# Fitting a nanobody to an AraC-family regulator

The surface this nanobody covers is mostly helical, a patch of lysines, an arginine and small polar side chains with a little exposed hydrophobic area. It belongs to an AraC-family transcriptional regulator from Geomicrobium sp. JCM 19055, and the sequence below may represent one domain of that protein.

Target: MSLSMNATYLSTLFKKEVGITLSSYVQNQKIFEACALMTQTDLTITEIYYRLGFYDQSYFSKVFKKVVGTSPKQYKRTIQSHAASPLLKIENTHT

Starting nanobody: EVQLLESGGGLVQPGGSLRLSCAASGRGASRLEMGWFRQAPGKGREFVATIDPSGISTYYGDSVKGRFTISRDNSKNTAYLQMNSLRAEDTAVYYCAADKPDDLFGIDEDDYEYWGQGTQVTVSS

In silico complex, binder last:
């Protein structure tokens, strides 16, 4: 068996077996990790996506919305608003 | 509470220039991120540009980068969109939007709480 397979062949094999590109799979996993970090830590969204290897807000936000269904800003506000709801008016408004 | 009033829309020839203004008023208006979206007939709202409360940091949509410039005058709580090298595909209703600033720019329409009424920009020969 040859061990001389190139990166292009391995990427093609991954897509064939998994149904999406390796790049897309890695990006999806990064988005799931981003959501966990937003829930479990006080890191800013910028700190989070830099740690996960994103360096462009537009690209991160696009991938995030595709995977999660909402923007990163809205997602984090929802988490923070839910945590603060018992301390707010009956109207459930953000502060 | 916060109110946004756009002005400066109109008819312009391809290659021409136009400057939009958005005057913000109300409690807390001076501390808001301000941005522009546009909506062409039959399409959703597209992000155009945004500027932080200080006026230093800006972010542009790919389709307008290099042609449009956002700025603001905090003494008047007014944001400006200078549109140069206009094309037919820039024809749209342009909406001013404002929201509480965050470490990320607001680039999705759902990121913005306050909206103006819109001003029509038509690029036609």
């Amino acid at each position: 068996m040859s061990l001389s397979m190139n990166a292009t062949y391995l990427s093609t094999l991954f897509k064939k077996e998994v149904g999406i590109t390796l790049s897309s799979y890695v990006q999806n996993q990064k988005i799931f990790e981003a959501c966990a970090l937003m829930t479990q830590t006080d890191l800013t969204i910028t700190e989070i996506y830099y740690r996960l290897g994103f360096y462009d807000q537009s690209y991160f936000s696009k991938v995030f919305k595709k995977v999660v269904g909402t923007s990163p800003k809205q997602y984090k506000r929802t988490i923070q608003s839910h945590a603060a709801s018992p301390l707010l008016k009956i109207e459930n408004t953000h502060t | 509470e916060v109110q946004l009033l756009e002005s400066g829309g109109g008819l312009v020839q391809p290659g021409g220039s136009l400057r939009l203004s958005c005057a913000a008023s109300g409690r807390g208006a001076s501390r808001l991120e301000m941005g522009w979206f546009r909506q062409a007939p039959g399409k959703g709202r597209e992000f155009v540009a945004t500027i932080d409360p200080s006026g230093i940091s800006t972010y542009y949509g790919d389709s307008v980068k290099g042609r449009f410039t956002i700025s603001r005058d905090n003494s008047k709580n007014t944001a400006y969109l200078q549109m140069n090298s206009l094309r037919a595909e820039d024809t749209a209703v342009y909406y001013c939007a404002a929201d509480k600033p965050d470490d990320l720019f607001g680039i999705d329409e759902d990121d913005y709480e306050y909206w103006g009424q819109g001003t029509q920009v038509t690029v036609s020969s």

Every structure and every shift in binding here comes from computation, not measurement. Residues are numbered sequentially along each chain, without an antibody numbering scheme. All mutations are in the binder, and each design is built from and compared with the baseline, the best design so far.

## Glu33→Gln

Glu33, in CDR1, forms a salt bridge with target Lys73. Can glutamine take its place?

The mutation is computed to be unfavorable and is dropped. No reliable bound structure emerges, but since glutamine keeps the shape and removes the charge, attraction to the lysine probably matters.

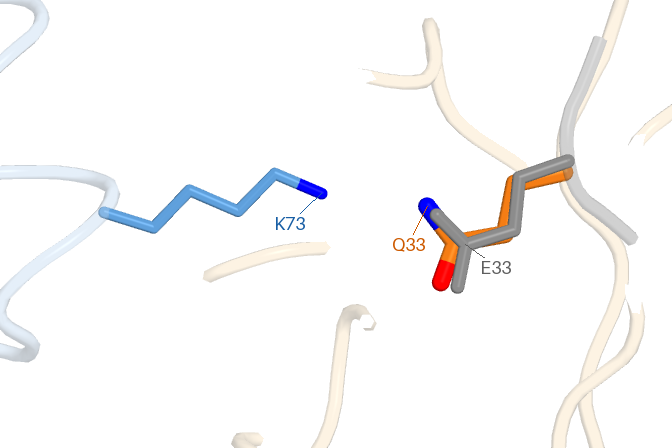
Glu33→Gln beside target Lys73, with the old side chain gray, the new one orange and the target blue. Only one of the repeated predictions is pictured each time, with dashes for its possible hydrogen bonds; a bond that most other predictions lack is treated as absent in the text.

## Asp99→Arg

Asp99, in CDR3, pairs with target Arg77. What does reversing its charge do?

It brings a large predicted loss, and the baseline stands. The binder's placement becomes uncertain, plausibly because a salt bridge gives way to two positive groups facing each other.

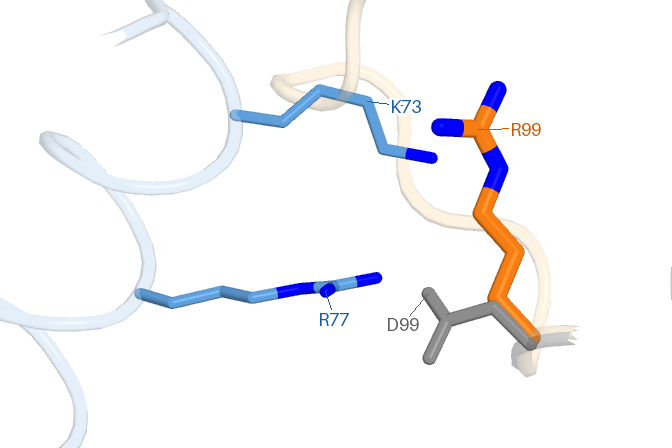
Asp99→Arg overlaid on the baseline pose, with target Lys73 and Arg77.

## Asp108→Tyr

Asp108, in CDR3, rests against target Lys65 and Ser71 and forms a salt bridge with that lysine. How does a neutral ring compare?

Predicted binding is essentially unchanged, so Asp108 stays. Tyrosine lies against target Ser61, Lys65 and Ser71 and hydrogen-bonds to the backbone of target Lys62, while binder Ile107 loses touch with Ser61. The added contacts seem to offset those given up.

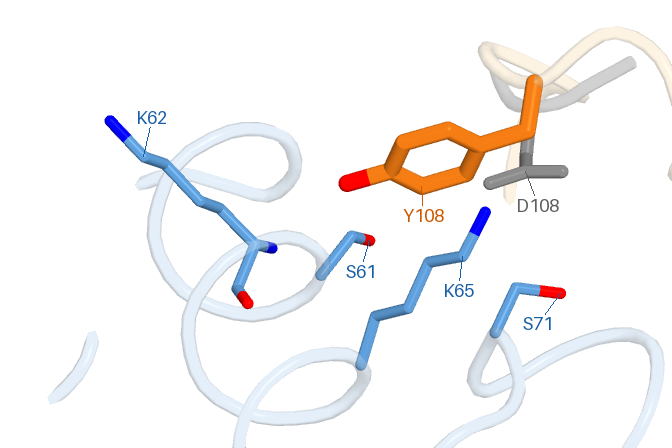
Asp108→Tyr among target Ser61, Lys62, Lys65 and Ser71.

## Leu104→His and Phe105→Tyr

In CDR3, Leu104 nestles among target Ile45, Tyr49, Gln57 and Lys73, while Phe105 touches Gln57 and hydrogen-bonds to it through its own backbone. What if both become more polar?

The pair is computed to be strongly unfavorable and is discarded. No dependable pose is found. Histidine may fit poorly in the leucine's space, though the two effects cannot be separated.

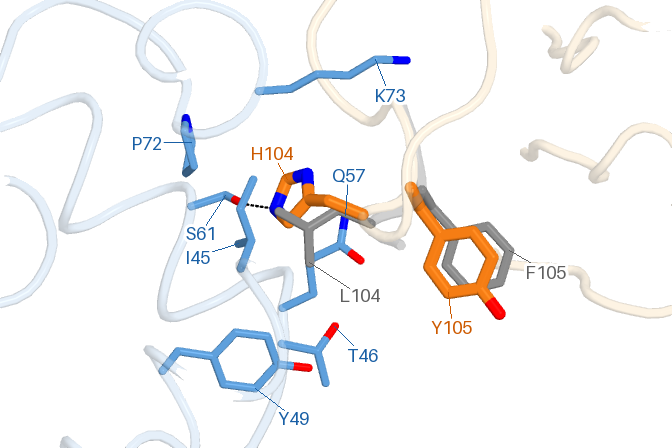
Leu104→His and Phe105→Tyr near target Ile45, Tyr49, Gln57 and Lys73.

## Asp110→Glu

Asp110, in CDR3, only grazes target Lys65 and Gln74. Does one more methylene group matter?

It gives a predicted gain, and this design becomes the baseline. Glu110 lies against target Thr70, Ser71 and Gln74 and hydrogen-bonds to the Ser71 backbone, while binder Asp108 gains a hydrogen bond to target Ser61. With the charge unchanged, longer reach is the likely reason.

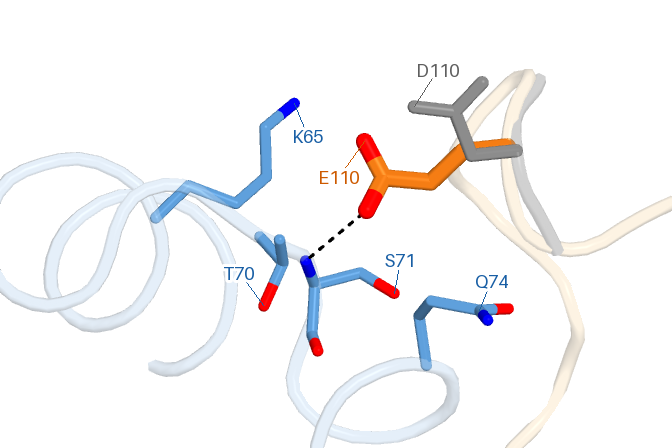
Asp110→Glu with target Lys65, Thr70, Ser71 and Gln74.

## Asp99→Ser, Asp103→Asn and Phe105→Trp

Asp99 pairs with target Arg77, and the Phe105 backbone bonds to target Gln57. Between them in CDR3, Asp103 touches target Thr44 and hydrogen-bonds to the backbones of target Ile45 and Thr46 and to the Thr46 side chain. What follows from removing two charges and enlarging the ring?

A large predicted loss follows, and none of the three is kept. Without a trustworthy structure, either missing acid or the added bulk could be responsible.

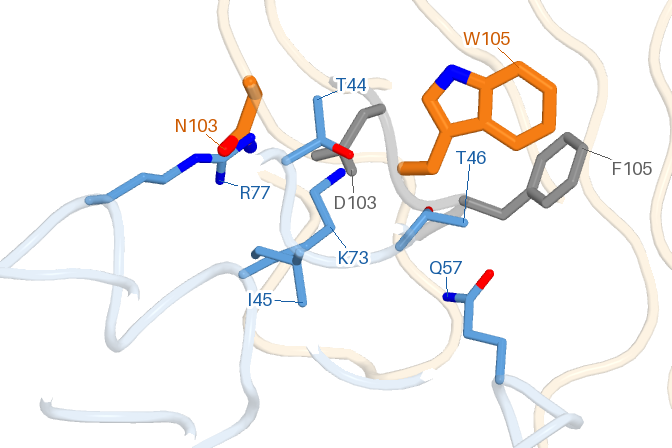
Phe105→Trp and Asp103→Asn overlaid on the baseline pose, near target Thr44, Ile45, Thr46 and Gln57.

## Asp103→Asn

Asp103 hydrogen-bonds to target Ile45 and Thr46. With nothing else altered, can its amide counterpart serve?

This mutation alone is computed to be highly unfavorable, so the baseline holds. The resulting pose is uncertain. Backbone NH groups near the start of a helix often welcome a negative charge, and asparagine presumably cannot supply what the carboxylate does here.

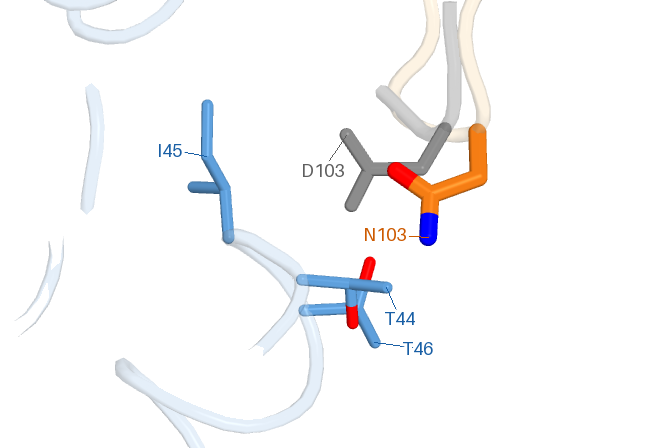
Asp103→Asn beside target Thr44, Ile45 and Thr46.

## Gly106→Leu

Gly106, in CDR3, makes only glancing contact with target Lys73. What does adding a side chain do?

The result is a predicted loss, and glycine stays. Leucine does press against Lys73, but that lysine loses its salt bridge with binder Glu33 and its contact with binder Leu104. The new contact apparently displaces more useful ones, and the loop may also need glycine's flexibility.

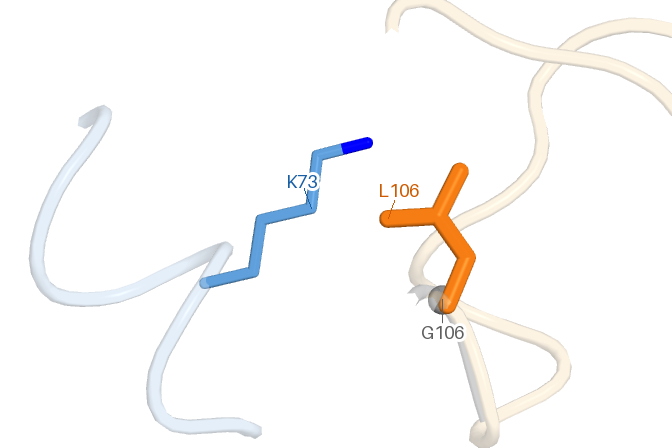
Gly106→Leu next to target Lys73.

## Ile107→Tyr and Glu110→Asp

Ile107, in CDR3, sits against target Gln57, Ser58 and Ser61, and Glu110 reaches target Thr70, Ser71 and Gln74. How does enlarging one while shortening the other turn out?

The design suffers a large predicted loss and is set aside, with no well-defined complex. Aspartate has already ranked below glutamate at 110, and tyrosine may add crowding against the target helix.

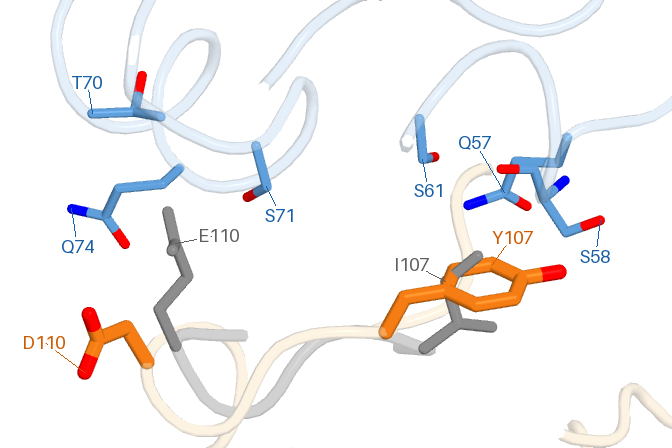
Ile107→Tyr and Glu110→Asp with target Gln57, Ser58, Ser61, Thr70, Ser71 and Gln74.

## Tyr59→Asp and Asp102→Glu

Tyr59, in CDR2, touches target Gln57 and hydrogen-bonds to the backbone of target Ser58. Asp102, in CDR3, leans on target Lys73. What comes of a new acid and a longer one?

Together they are computed to be unfavorable, and neither is retained. Glu102 keeps its contact and adds a salt bridge to target Arg77, and hydrogen bonds appear from binder Leu104 and Glu110 to target Lys73 and Ser71, respectively. However, Asp59 hardly reaches Ser58, and binder Asp108 loses its bond to target Ser61. Removing the tyrosine may outweigh the additions.

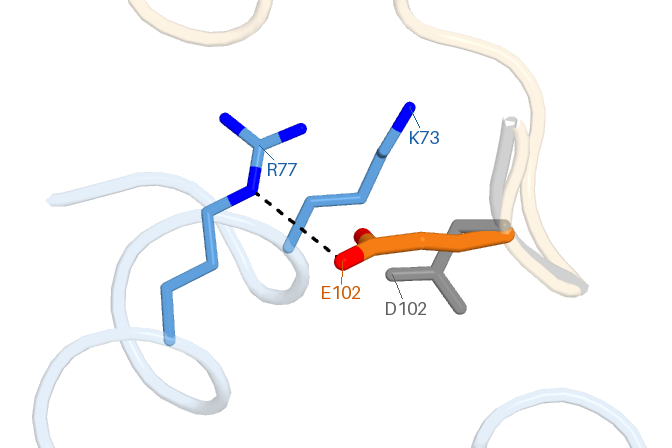
Asp102→Glu with target Lys73 and Arg77.

## Asp108→Gly

Asp108 now engages target Ser61, Lys65 and Ser71. Is a side chain needed here?

Evidently so, as the predicted loss is large and the baseline stays. Glycine makes no lasting target contact, and new interactions elsewhere, including a salt bridge from binder Glu110 to Lys65, do not compensate. Because tyrosine is tolerated in an earlier design, filling this space or steadying the loop may count for more than charge.

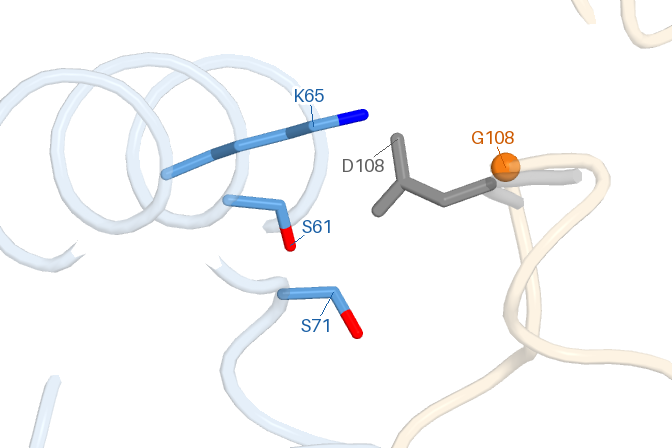
Asp108→Gly near target Ser61, Lys65 and Ser71.

## Phe105→Asp and Asp108→Thr

Phe105 bonds through its backbone to target Gln57, and Asp108 contacts target Ser61, Lys65 and Ser71. Can the acid move from 108 to 105?

The move is computed to be very unfavorable and is not adopted. The binder finds no convincing pose. The phenyl ring may support the loop's shape, or branched threonine may fit badly at 108.

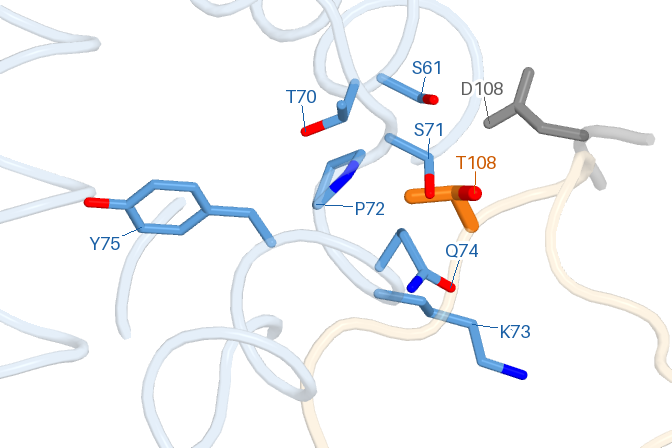
Asp108→Thr overlaid on the baseline pose, near target Ser61, Thr70, Ser71 and Pro72.

## Tyr59→Lys, Gly106→Arg and Glu110→Gln

Tyr59 meets target Gln57 and Ser58, Gly106 skims target Lys73, and Glu110 bonds to the backbone of target Ser71. How does a more positive binder fare?

It shows a large predicted loss, leaving the baseline in place. The complex is too uncertain to interpret, but repulsion from the target's lysines is a reasonable guess.

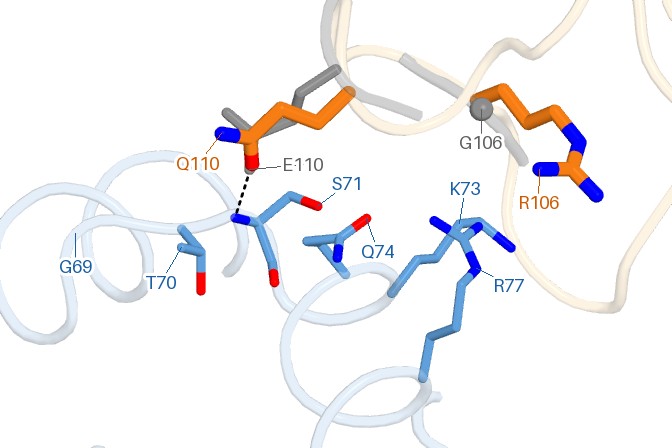
Glu110→Gln and Gly106→Arg near target Thr70, Ser71, Lys73, Gln74 and Arg77.

## Asp103→Ser

Asp103 holds the backbone of target Ile45 and Thr46. Could a small hydroxyl group do that job?

Serine is computed to be strongly unfavorable and is rejected. No clear pose results. Like asparagine, it can hydrogen-bond but is uncharged, which suggests that polarity alone falls short here.

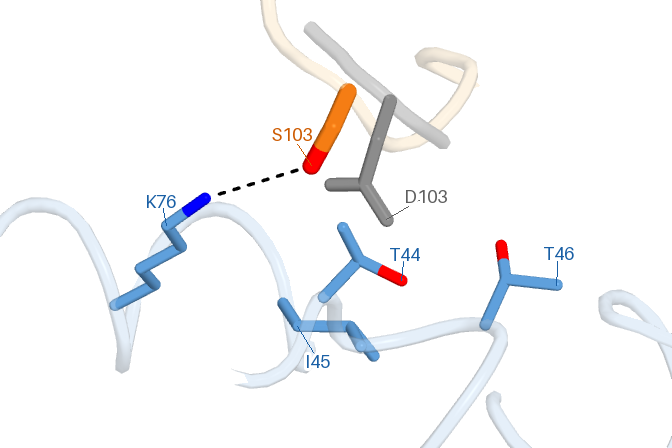
Asp103→Ser with target Thr44, Ile45, Thr46 and Lys76.

## Asp103→Gly

Asp103 also rests on target Thr44, beside its hydrogen-bond partners. What if its side chain is removed altogether?

The predicted loss is again large, and aspartate remains. Although no reliable structure shows why, all three single replacements take away the carboxylate next to target Ile45, the likely common cause.

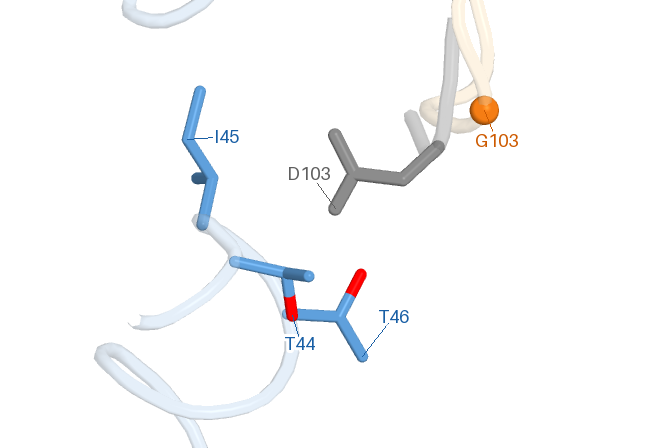
Asp103→Gly beside target Thr44, Ile45 and Thr46.

## Asp99→Ala, Lys100→Glu and Ile107→Tyr

Target Arg77 pairs with binder Asp99 but also lies near the like charge of binder Lys100, in CDR3. Ile107 covers target Gln57, Ser58 and Ser61. What happens when the acid shifts by one position and 107 gains a ring?

The combination gives a large predicted loss and is abandoned, its pose unresolved. Glu100 may fail to replace the salt bridge, or Tyr107 may be too bulky.

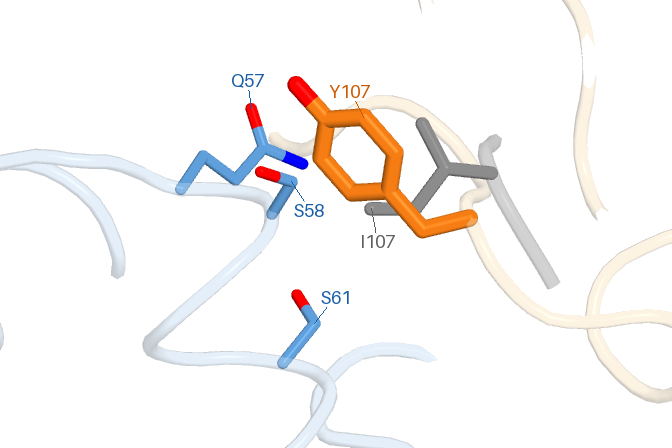
Ile107→Tyr with target Gln57, Ser58 and Ser61.

## Asp99→Gln, Phe105→Tyr and Asp108→Arg

Asp99 and Asp108 pair with target Arg77 and Lys65, respectively, and the Phe105 backbone bonds to target Gln57. Does the interface accept changes at all three?

This design is computed to be highly unfavorable, so the baseline is unchanged. Its contacts cannot be assigned, but losing two acids and adding an arginine probably suits this basic surface poorly.

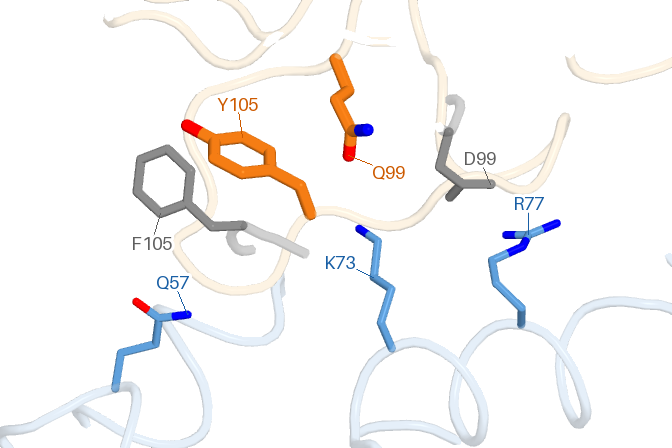
Phe105→Tyr and Asp99→Gln with target Gln57, Lys73 and Arg77.

## Ala29→Val, Asp103→Asn and Leu104→Asp

Ala29, in CDR1, has no stable target contact. Asp103 bonds to target Ile45 and Thr46, and Leu104 touches target Ile45, Gln57 and Lys73. What results when 29 grows and the acid passes from 103 to 104?

The outcome is a predicted gain, and all three mutations enter the baseline. Asn103 merely brushes target Thr44, but Asp104 now rests on Ile45 and hydrogen-bonds to its backbone. It also forms a salt bridge with target Lys76 and bonds to Lys73 through its own backbone. Val29 still makes no steady contact.

Elsewhere, binder Tyr59 gains a bond to the Gln57 backbone, binder Asp102 trades packing against Lys73 for a salt bridge, and binder Asp62 approaches the like charge of target Asp56. Since Asp103→Asn alone is a large predicted loss, Asp104 probably rescues it by taking over the carboxylate's role, though no design tests that mutation separately.

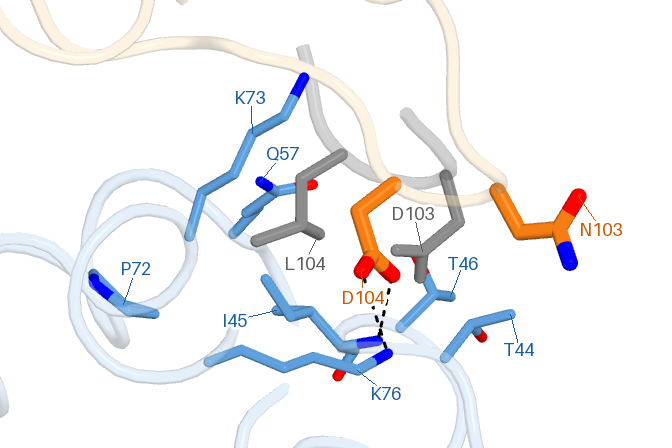
Leu104→Asp and Asp103→Asn among target Thr44, Ile45, Thr46, Lys73 and Lys76.

## Arg27→Gln and Asp102→Ser

Arg27, in CDR1, has no persistent target contact, while Asp102 now forms salt bridges with target Lys73 and Arg77. What is the effect of neutralizing both?

The pair is computed to be favorable and is carried forward. Gln27 makes no steady contact either, and Ser102 only grazes Lys73, so the contacts do not explain the result. Removing a positive charge might ease long-range repulsion, but neither mutation can be credited alone.

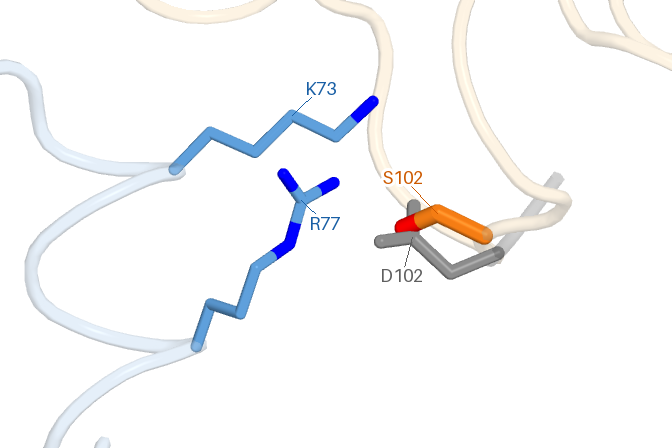
Asp102→Ser with target Lys73 and Arg77.

## What the target wants from a binder

The best design carries Arg27→Gln, Ala29→Val, Asp102→Ser, Asp103→Asn, Leu104→Asp and Asp110→Glu. It shows a large predicted gain over the start, and its interface is modelled with confidence.

Final nanobody: EVQLLESGGGLVQPGGSLRLSCAASGQGVSRLEMGWFRQAPGKGREFVATIDPSGISTYYGDSVKGRFTISRDNSKNTAYLQMNSLRAEDTAVYYCAADKPSNDFGIDEEDYEYWGQGTQVTVSS

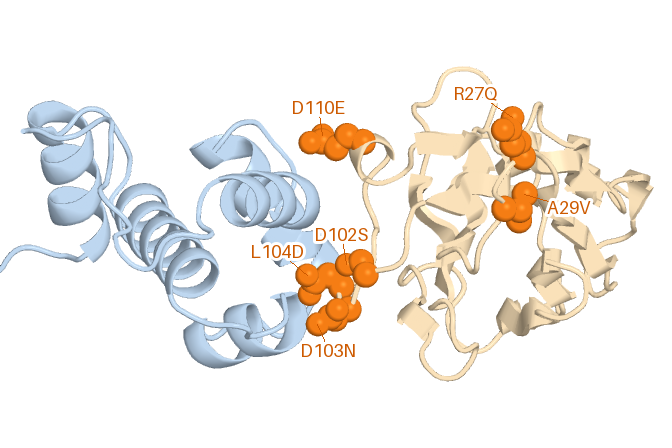
The whole final complex, with the target pale blue, the binder pale orange and side chains that differ from the start as orange spheres.

The predictions favor a binder that works mainly through CDR3 and places its acids precisely. Binder Glu33 meets target Lys73, Asp99 meets target Arg77, and a carboxylate sits at the backbone of target Ile45. That carboxylate can apparently come from binder position 103 or 104, and from 104 it also reaches target Lys76. At binder position 110, glutamate is favored over aspartate, probably because it reaches the backbone of target Ser71.

Binder position 108 appears to need a side chain that fills the space by target Lys65 and Ser71, as both aspartate and tyrosine do. Binder Tyr59, Phe105 and Ile107 cover the area around target Gln57, and binder Asp111 bonds to target Ser71. These are sensible to keep, though none is mutated alone.

The predictions disfavor added positive charge at the interface, bulk at binder position 106, glycine at 108, and removal of the acid at 103 without a neighboring replacement. Not every salt bridge needs preserving, since the best design does without those of binder Asp102, and a mutation that is unfavorable alone can belong to a favorable combination.